Minibinder variants against a Burkholderiales DUF1436 domain-containing protein

Target sequence: MIELKIRSKAEIKAKAEVGFNGDFFQIIPYSISMVNYVEPSAAVCYLAADVGNDVLGRSVRLAFDESKVVSPEKFQEVFASGKIQEAARERVKAAMQKYGYKSKRELLKNMMCCWISMSETVVQIKPTYHKTIDGYSGISVNGDEILHLPSSATDEEIGNAVREGIRRCTSAIR

Starting binder sequence: MSEEKVDRIIELIDFYKGDVSMDSAKIIRDNPDGDIKKILNYIEVAQGFPDQELERDIKNVLEE

This is the structural model for those sequences.
């Protein structure tokens, strides 16, 4: 296709991920830089599977409040420290300890993940494909599965959309 | 590298790993030959998972 594609690019102000494996939600803020990444010091929000949509949505907004735009230079410093990968391993270990999983596979085999972002005007919830035990990708090239809400949406509306986003996730994991 | 190829690479990264930041898009557009591999390495480290399909698809675009 040779057609010029015009993409609407509202500047993304905040990012987070929401994971759900049937037992609990985890919500992790991302910082925005050369790539999106989780700060080594970031706290994970854990919620019960039956949490109300208003609490789920409020927790997403709290994660957005922790999301930062970080200069390329600062990102490269944090990257070079090795702490991004170290903290990622510690987060898996912490979740396993908190919920009593015996292995990384037990924790993650049913873990569906949505990538969520906020601009001035839109909250976007992007379902993913669970490709390997700890790896995720987008589902479709055209993005028909992606949910959009106004940034003024209520906490309950965001929580409901997160649950729908999780329902739209797909998986190659058995 | 042509502007079309740069746009296609940014779209591939967005599809496989989520939205490319404005800083990453600018870096790729300004210095396409060297910075794509660096950006992919940052993504792999930050997200903890190499993506062979993404790397293959980007290589194919570069070799056209």
């Amino acid at each position: 296709m040779i057609e010029l594609k015009i993409r609407s690019k509202a500047e993304i102000k905040a990012k987070a991920e929401v994971g759900f494996n049937g037992d609990f939600f985890q919500i992790i803020p991302y910082s925005i830089s050369m790539v999106n990444y989780v700060e080594p010091s970031a706290a994970v929000c854990y919620l019960a599977a039956d949490v109300g949509n208003d609490v789920l949505g409020r927790s997403v907004r709290l994660a957005f409040d922790e999301s930062k735009v970080v200069s390329p230079e600062k990102f490269q410093e944090v990257f070079a420290s090795g702490k991004i990968q170290e903290a990622a391993r510690e987060r898996v270990k912490a979740a396993m300890q908190k919920y009593g999983y015996k292995s990384k596979r037990e924790l993650l085999k049913n873990m569906m993940c949505c990538w969520i972002s906020m601009s001035e005007t839109v909250v976007q919830i992007k379902p993913t494909y669970h490709k390997t035990i700890d790896g995720y990708s987008g589902i479709s090239v055209n993005g028909d599965e992606i949910l959009h809400l106004p940034s003024s949406a209520t906490d309950e509306e965001i929580g409901n959309a997160v649950r729908e986003g999780i329902r739209r996730c797909t998986s190659a994991i058995r | 590298m042509s502007e079309e190829k740069v746009d296609r690479i940014i779209e591939l990264i967005d599809f496989y790993k989520g939205d490319v930041s404005m800083d990453s898009a600018k870096i790729i557009r300004d210095n396409p030959d060297g910075d794509i591999k660096k950006i992919l390495n940052y993504i792999e480290v930050a997200q903890g998972f190499p993506d062979q399909e993404l790397e293959r698809d980007i290589k194919n675009v570069l070799e056209e």

Every structure and outcome here comes from computation, not from measurement.

Round 1 makes the substitution A46S in the starting binder, the first template. Predicted binding is about preserved. In helix 3, A46 rests against target Y37, whereas serine only grazes it and the nearby hydrophobic residues. Binder Q47 gains a hydrogen bond to the backbone of target N36, which may offset the lost packing. A46 stays.

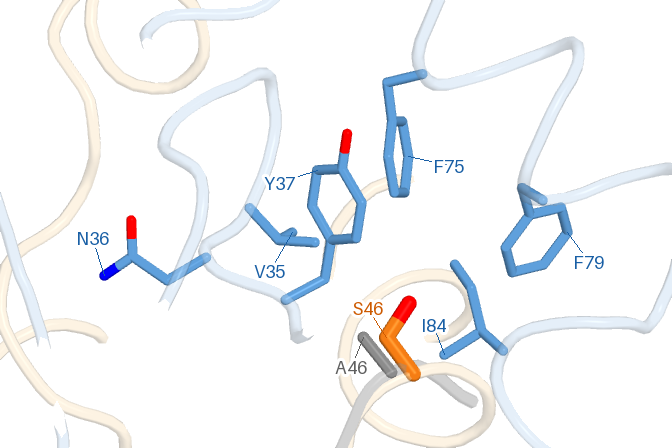
A46S, with the old side chain in gray, the new one in orange and target V35, N36, Y37, F75, F79 and I84 in blue. Only one of the repeated predictions is pictured each time, with dashes for its possible hydrogen bonds; the description keeps to bonds found in a majority of the models.

Round 2, E11W versus the template: predicted to be roughly equivalent. E11, in helix 1, only brushes target K5, while tryptophan lies against target V141. The new contact brings no clear advantage and is not kept.

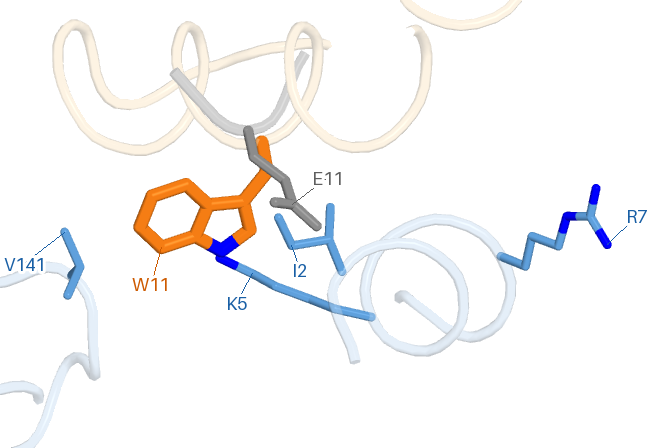
E11W with target I2, K5, R7 and V141.

Round 3 tests D19S. This variant is expected to bind about as well as the template. The loop residue trades a salt bridge with target K15 for a hydrogen bond and keeps its backbone hydrogen bond to target N36. A neutral polar group seems sufficient here, but the template is unchanged.

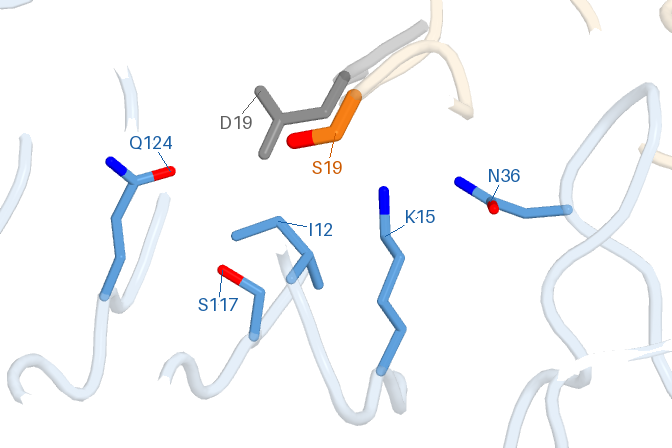
D19S with target I12, K15, N36, S117 and Q124.

Round 4 introduces Y42M/A46V in helix 3. Predicted binding is greatly improved. Methionine keeps the tyrosine's contacts with target M34, F75 and F79, giving up V35 and a hydrogen bond to Q76. Valine extends the alanine's contact with target Y37 to V35, F75, F79 and I84. A flexible chain beside a compact branched one probably fits this hydrophobic patch better, although neither substitution can be credited alone. The pair enters the template.

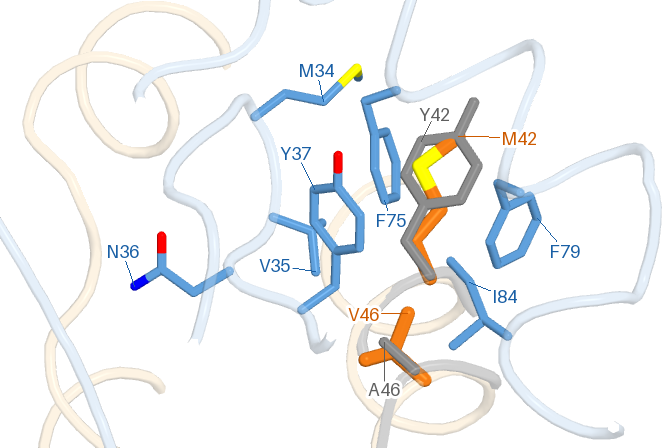
Y42M/A46V with target M34, V35, N36, Y37, F75, F79 and I84.

Round 5, E53Y versus the template: predicted to be far worse. E53, in helix 4, forms a salt bridge with target K131, whereas tyrosine finds no lasting partner. The backbone hydrogen bond between binder F15 and target G138 also disappears. The charge pair likely helps hold the binder in position, and E53 stays.

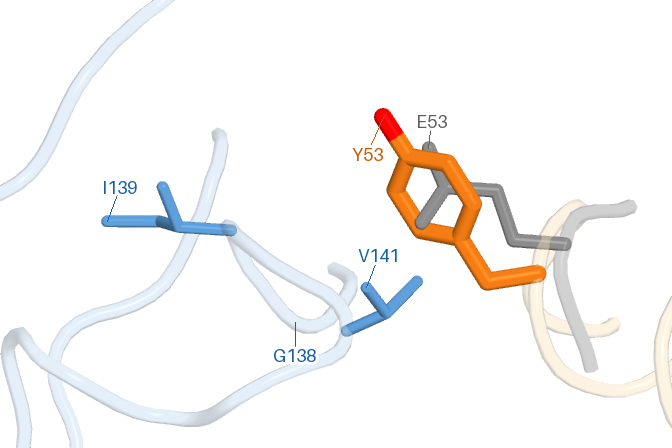
E53Y, with the old binder superposed on the new pose and target G138, I139 and V141 drawn.

Round 6 tests D7I/S24F. The variant is predicted to be a much weaker binder than the template. In helix 1, D7 contacts target L4 and pairs with target R7; isoleucine loses both and meets target I2. In helix 2, phenylalanine lies against target M34 but cannot make the serine's hydrogen bond to that residue's backbone. Lost polar contacts, added bulk or both could be responsible. Neither substitution is kept.

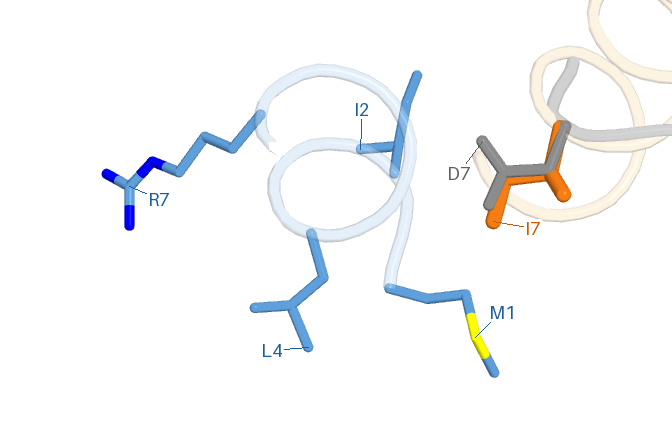
D7I with target M1, I2, L4 and R7.

Round 7 makes S21T in the loop before helix 2. Modelled binding is improved. Serine hydrogen-bonds to the backbone of target S33. Threonine retains that bond, adds another to the backbone of target M34, and nestles against target I32, S33 and V35. Its extra methyl group appears to supply packing without sacrificing the hydroxyl. T21 joins the template.

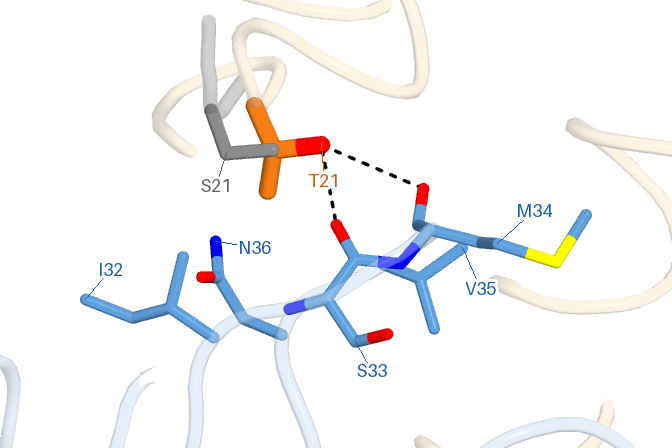
S21T with target I32, S33, M34, V35 and N36.

Round 8, I27W versus the template: far worse in the prediction. I27, in helix 2, sits against target M34. Tryptophan keeps that contact and reaches target Q76, but binder T21 loses target V35, binder M22 loses target E11, and binder D19 loses its salt bridge with target K126. The large ring may shift the neighboring segment out of its fit. I27 stays.

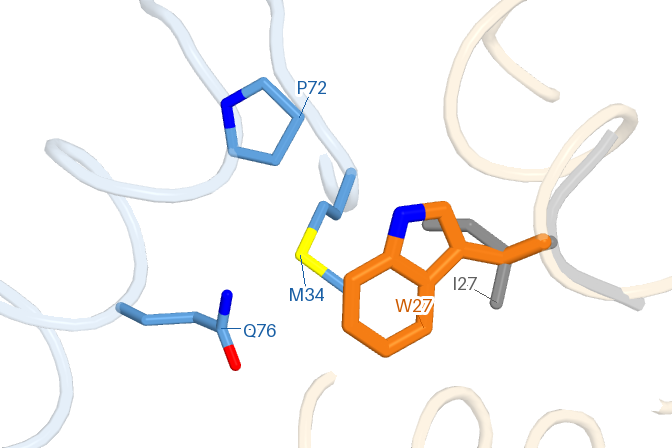
I27W with target M34, P72 and Q76.

Round 9 tests E11M/Q47K, in helices 1 and 3. The variant is expected to bind much more weakly than the template. Position 11 skims target K5 before and after, and position 47 skims target D134, with lysine also grazing target Y30 and N36. These faint contacts do not explain the drop. Elsewhere, binder T21 loses its hydrogen bond to target M34 and its contact with V35, suggesting an indirect effect. Both substitutions are dropped.

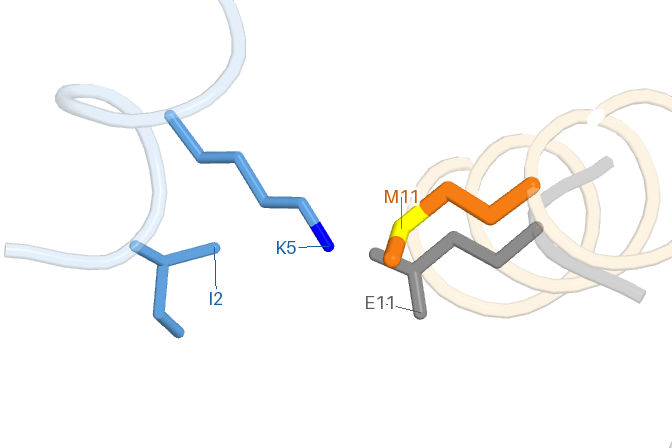
E11M with target I2 and K5.

Round 10 makes S24G in helix 2. Computed binding is improved. In this template the serine makes only glancing contact with target M34, and glycine likewise just brushes target S33 and M34. No new bond accounts for the gain, though removing the side chain may let the helix settle more easily against this target loop. G24 is carried forward.

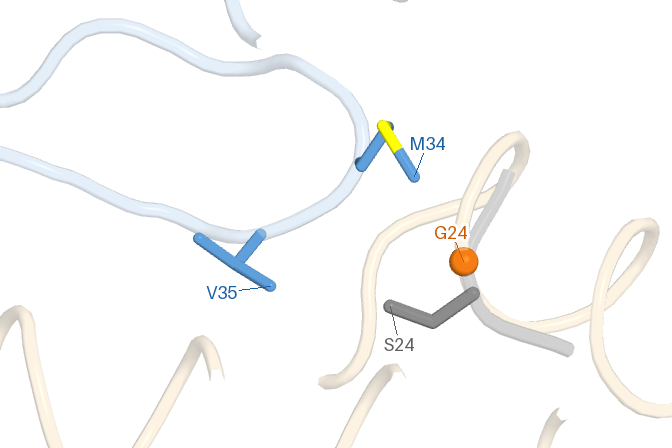
S24G with target M34 and V35.

Round 11, Y16H/M42F versus the template: predicted to be far worse. Histidine, in helix 1, preserves the tyrosine's backbone hydrogen bond to target G138. Phenylalanine keeps the methionine's contacts with target M34, F75 and F79 and adds V35 and Q76, yet binder E11 loses target L4 and binder D19 loses target I12 and K126. A rigid ring at 42 may fit less well, but Y16H could also contribute. The template stands.

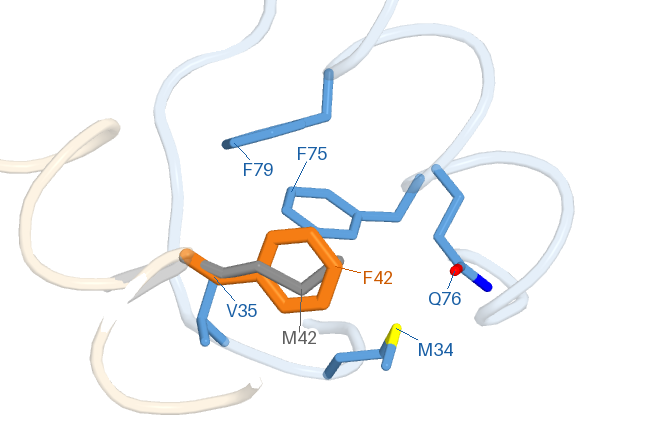
M42F with target M34, V35, F75, Q76 and F79.

Round 12 tests Y16E/T21A. The variant is modelled as a much weaker binder than the template. Glutamate forms a salt bridge with target K131, but the backbone hydrogen bond from position 16 to target G138 is gone. Alanine lacks the threonine's hydrogen bonds to the target S33 and M34 backbone and scarcely reaches that loop. Either loss could outweigh the new charge pair, and neither substitution is kept.

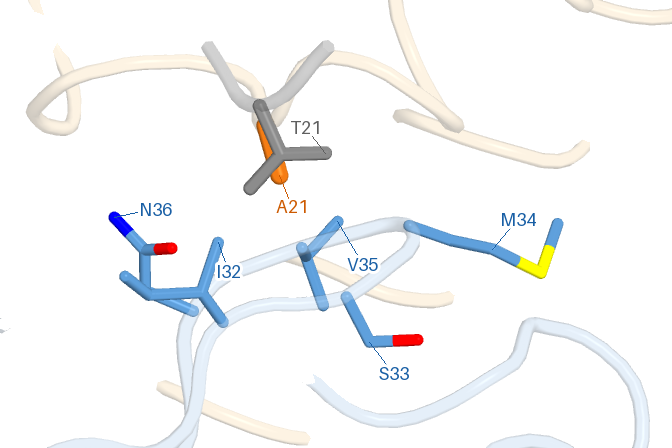
T21A with target I32, S33, M34, V35 and N36.

Round 13 introduces G18D/M42D. Predicted binding is severely impaired. In the template, loop residue G18 lightly touches target W115, and M42 lies against target M34, F75 and F79. The variant cannot be placed reliably on the target, so its contacts are unknown. A charge in that hydrophobic patch would plausibly be costly, and replacing glycine might strain the loop. Both substitutions are discarded.

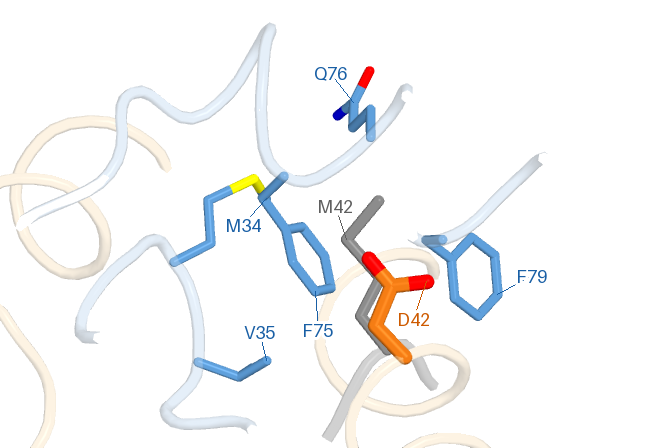
M42D with target M34, V35, F75, Q76 and F79.

Round 14, M22P/G24A versus the template: predicted to be worse. Both positions lie in helix 2. M22 rests on target E11, while proline holds no consistent contact. Alanine, like glycine, only grazes target M34. The cost may come from the lost packing, proline's restricted backbone or the return of a side chain at 24. M22 and G24 stay.

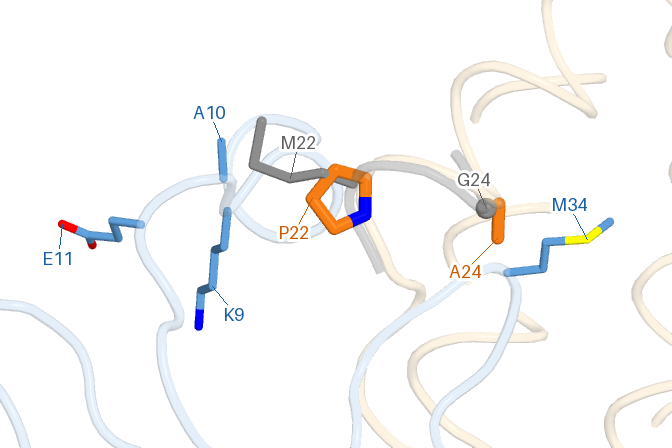
M22P/G24A with target K9, A10, E11 and M34.

Round 15 tests D7E/V46M. The variant is expected to be a far weaker binder than the template. Glutamate keeps the aspartate's charge but loses its contact with target L4 and its salt bridge with target R7. Methionine meets the same target residues as valine: V35, Y37, F75, F79 and I84. Extra length may be unwelcome at either position, but this round cannot separate the two. The template is unchanged.

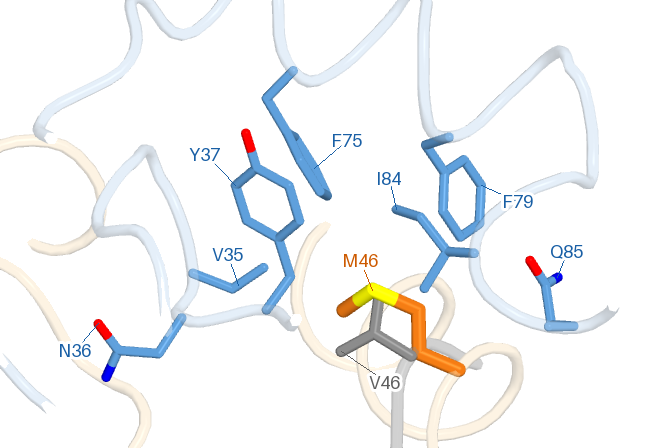
V46M with target V35, N36, Y37, F75, F79, I84 and Q85.

Round 16 makes E11D. Predicted binding is essentially preserved. In this template E11 lies against target L4 and I6 and hydrogen-bonds to the backbone of target K5 and I6. The shorter aspartate forms a salt bridge with target K5 instead, apparently an even exchange. E11 stays.

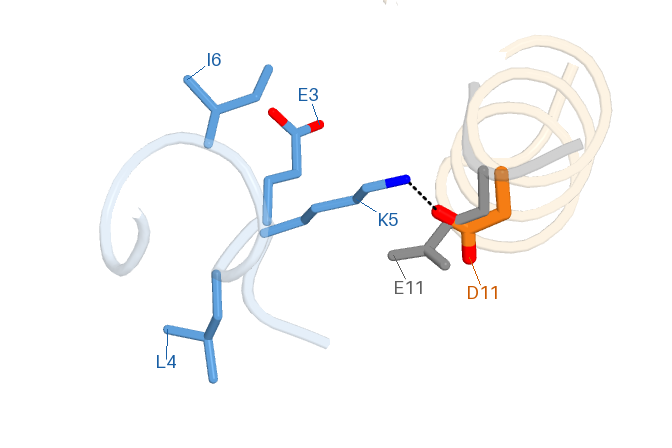
E11D with target E3, L4, K5 and I6.

Round 17, D14E versus the template: predicted to be about equivalent. D14, in helix 1, contacts target I6 and pairs with target K9, whereas E14 makes a backbone hydrogen bond to target K126. Binder D19 loses its salt bridge with target K126 but gains contacts with target K15 and N36, so this polar network seems able to rearrange. D14 stays.

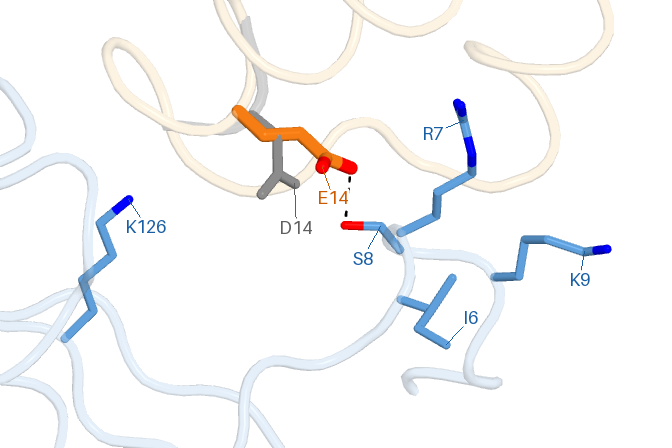
D14E with target I6, R7, S8, K9 and K126.

The best design overall carries S21T/S24G/Y42M/A46V. Its interface is modelled with confidence, and it is predicted to bind far better than the start.

Final binder sequence: MSEEKVDRIIELIDFYKGDVTMDGAKIIRDNPDGDIKKILNMIEVVQGFPDQELERDIKNVLEE

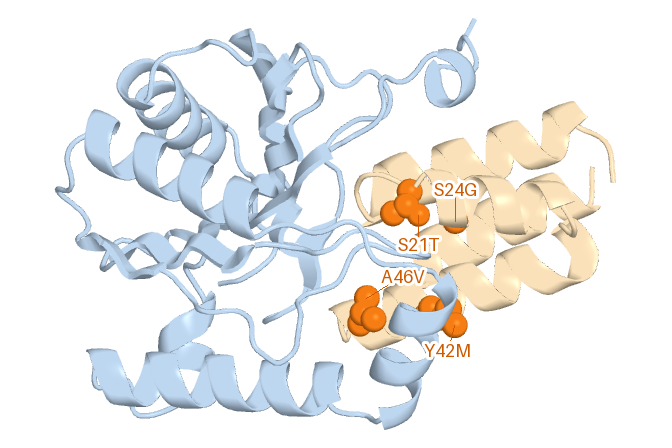
The whole final complex, with the target in pale blue, the binder in pale orange and the side chains that differ from the start as orange spheres.

The predictions favor nonpolar side chains of moderate size against the target patch formed by M34, V35, Y37, F75, F79 and I84. Binder M42 and V46 do best as a pair, supported by I27, I39, I43 and V45. Along the target loop from I32 to N36, single substitutions support threonine at binder position 21, which combines packing with hydrogen bonds to the backbone, and glycine at 24.

Around this core, the favored design sets acidic residues against the target's basic ones: binder E53 and D51 with target K131, binder D7 with target R7, and binder D14 and D19 among target K9, K15 and K126. The evidence is clearest for E53, while D19S, D14E, E11D and E11W are each tolerated in the template where they are tried. Binder F15 and Y16 add backbone hydrogen bonds to target G138.

The predictions disfavor tryptophan at 27 and trading the acid at 53 for tyrosine. With less certainty, because the substitutions come in pairs, they also argue against an aromatic or acidic residue at 42, a longer chain at 46, alanine at 21, proline at 22, bulk at 24 and replacing D7. A larger side chain that touches more of the target is best avoided when it costs contacts elsewhere.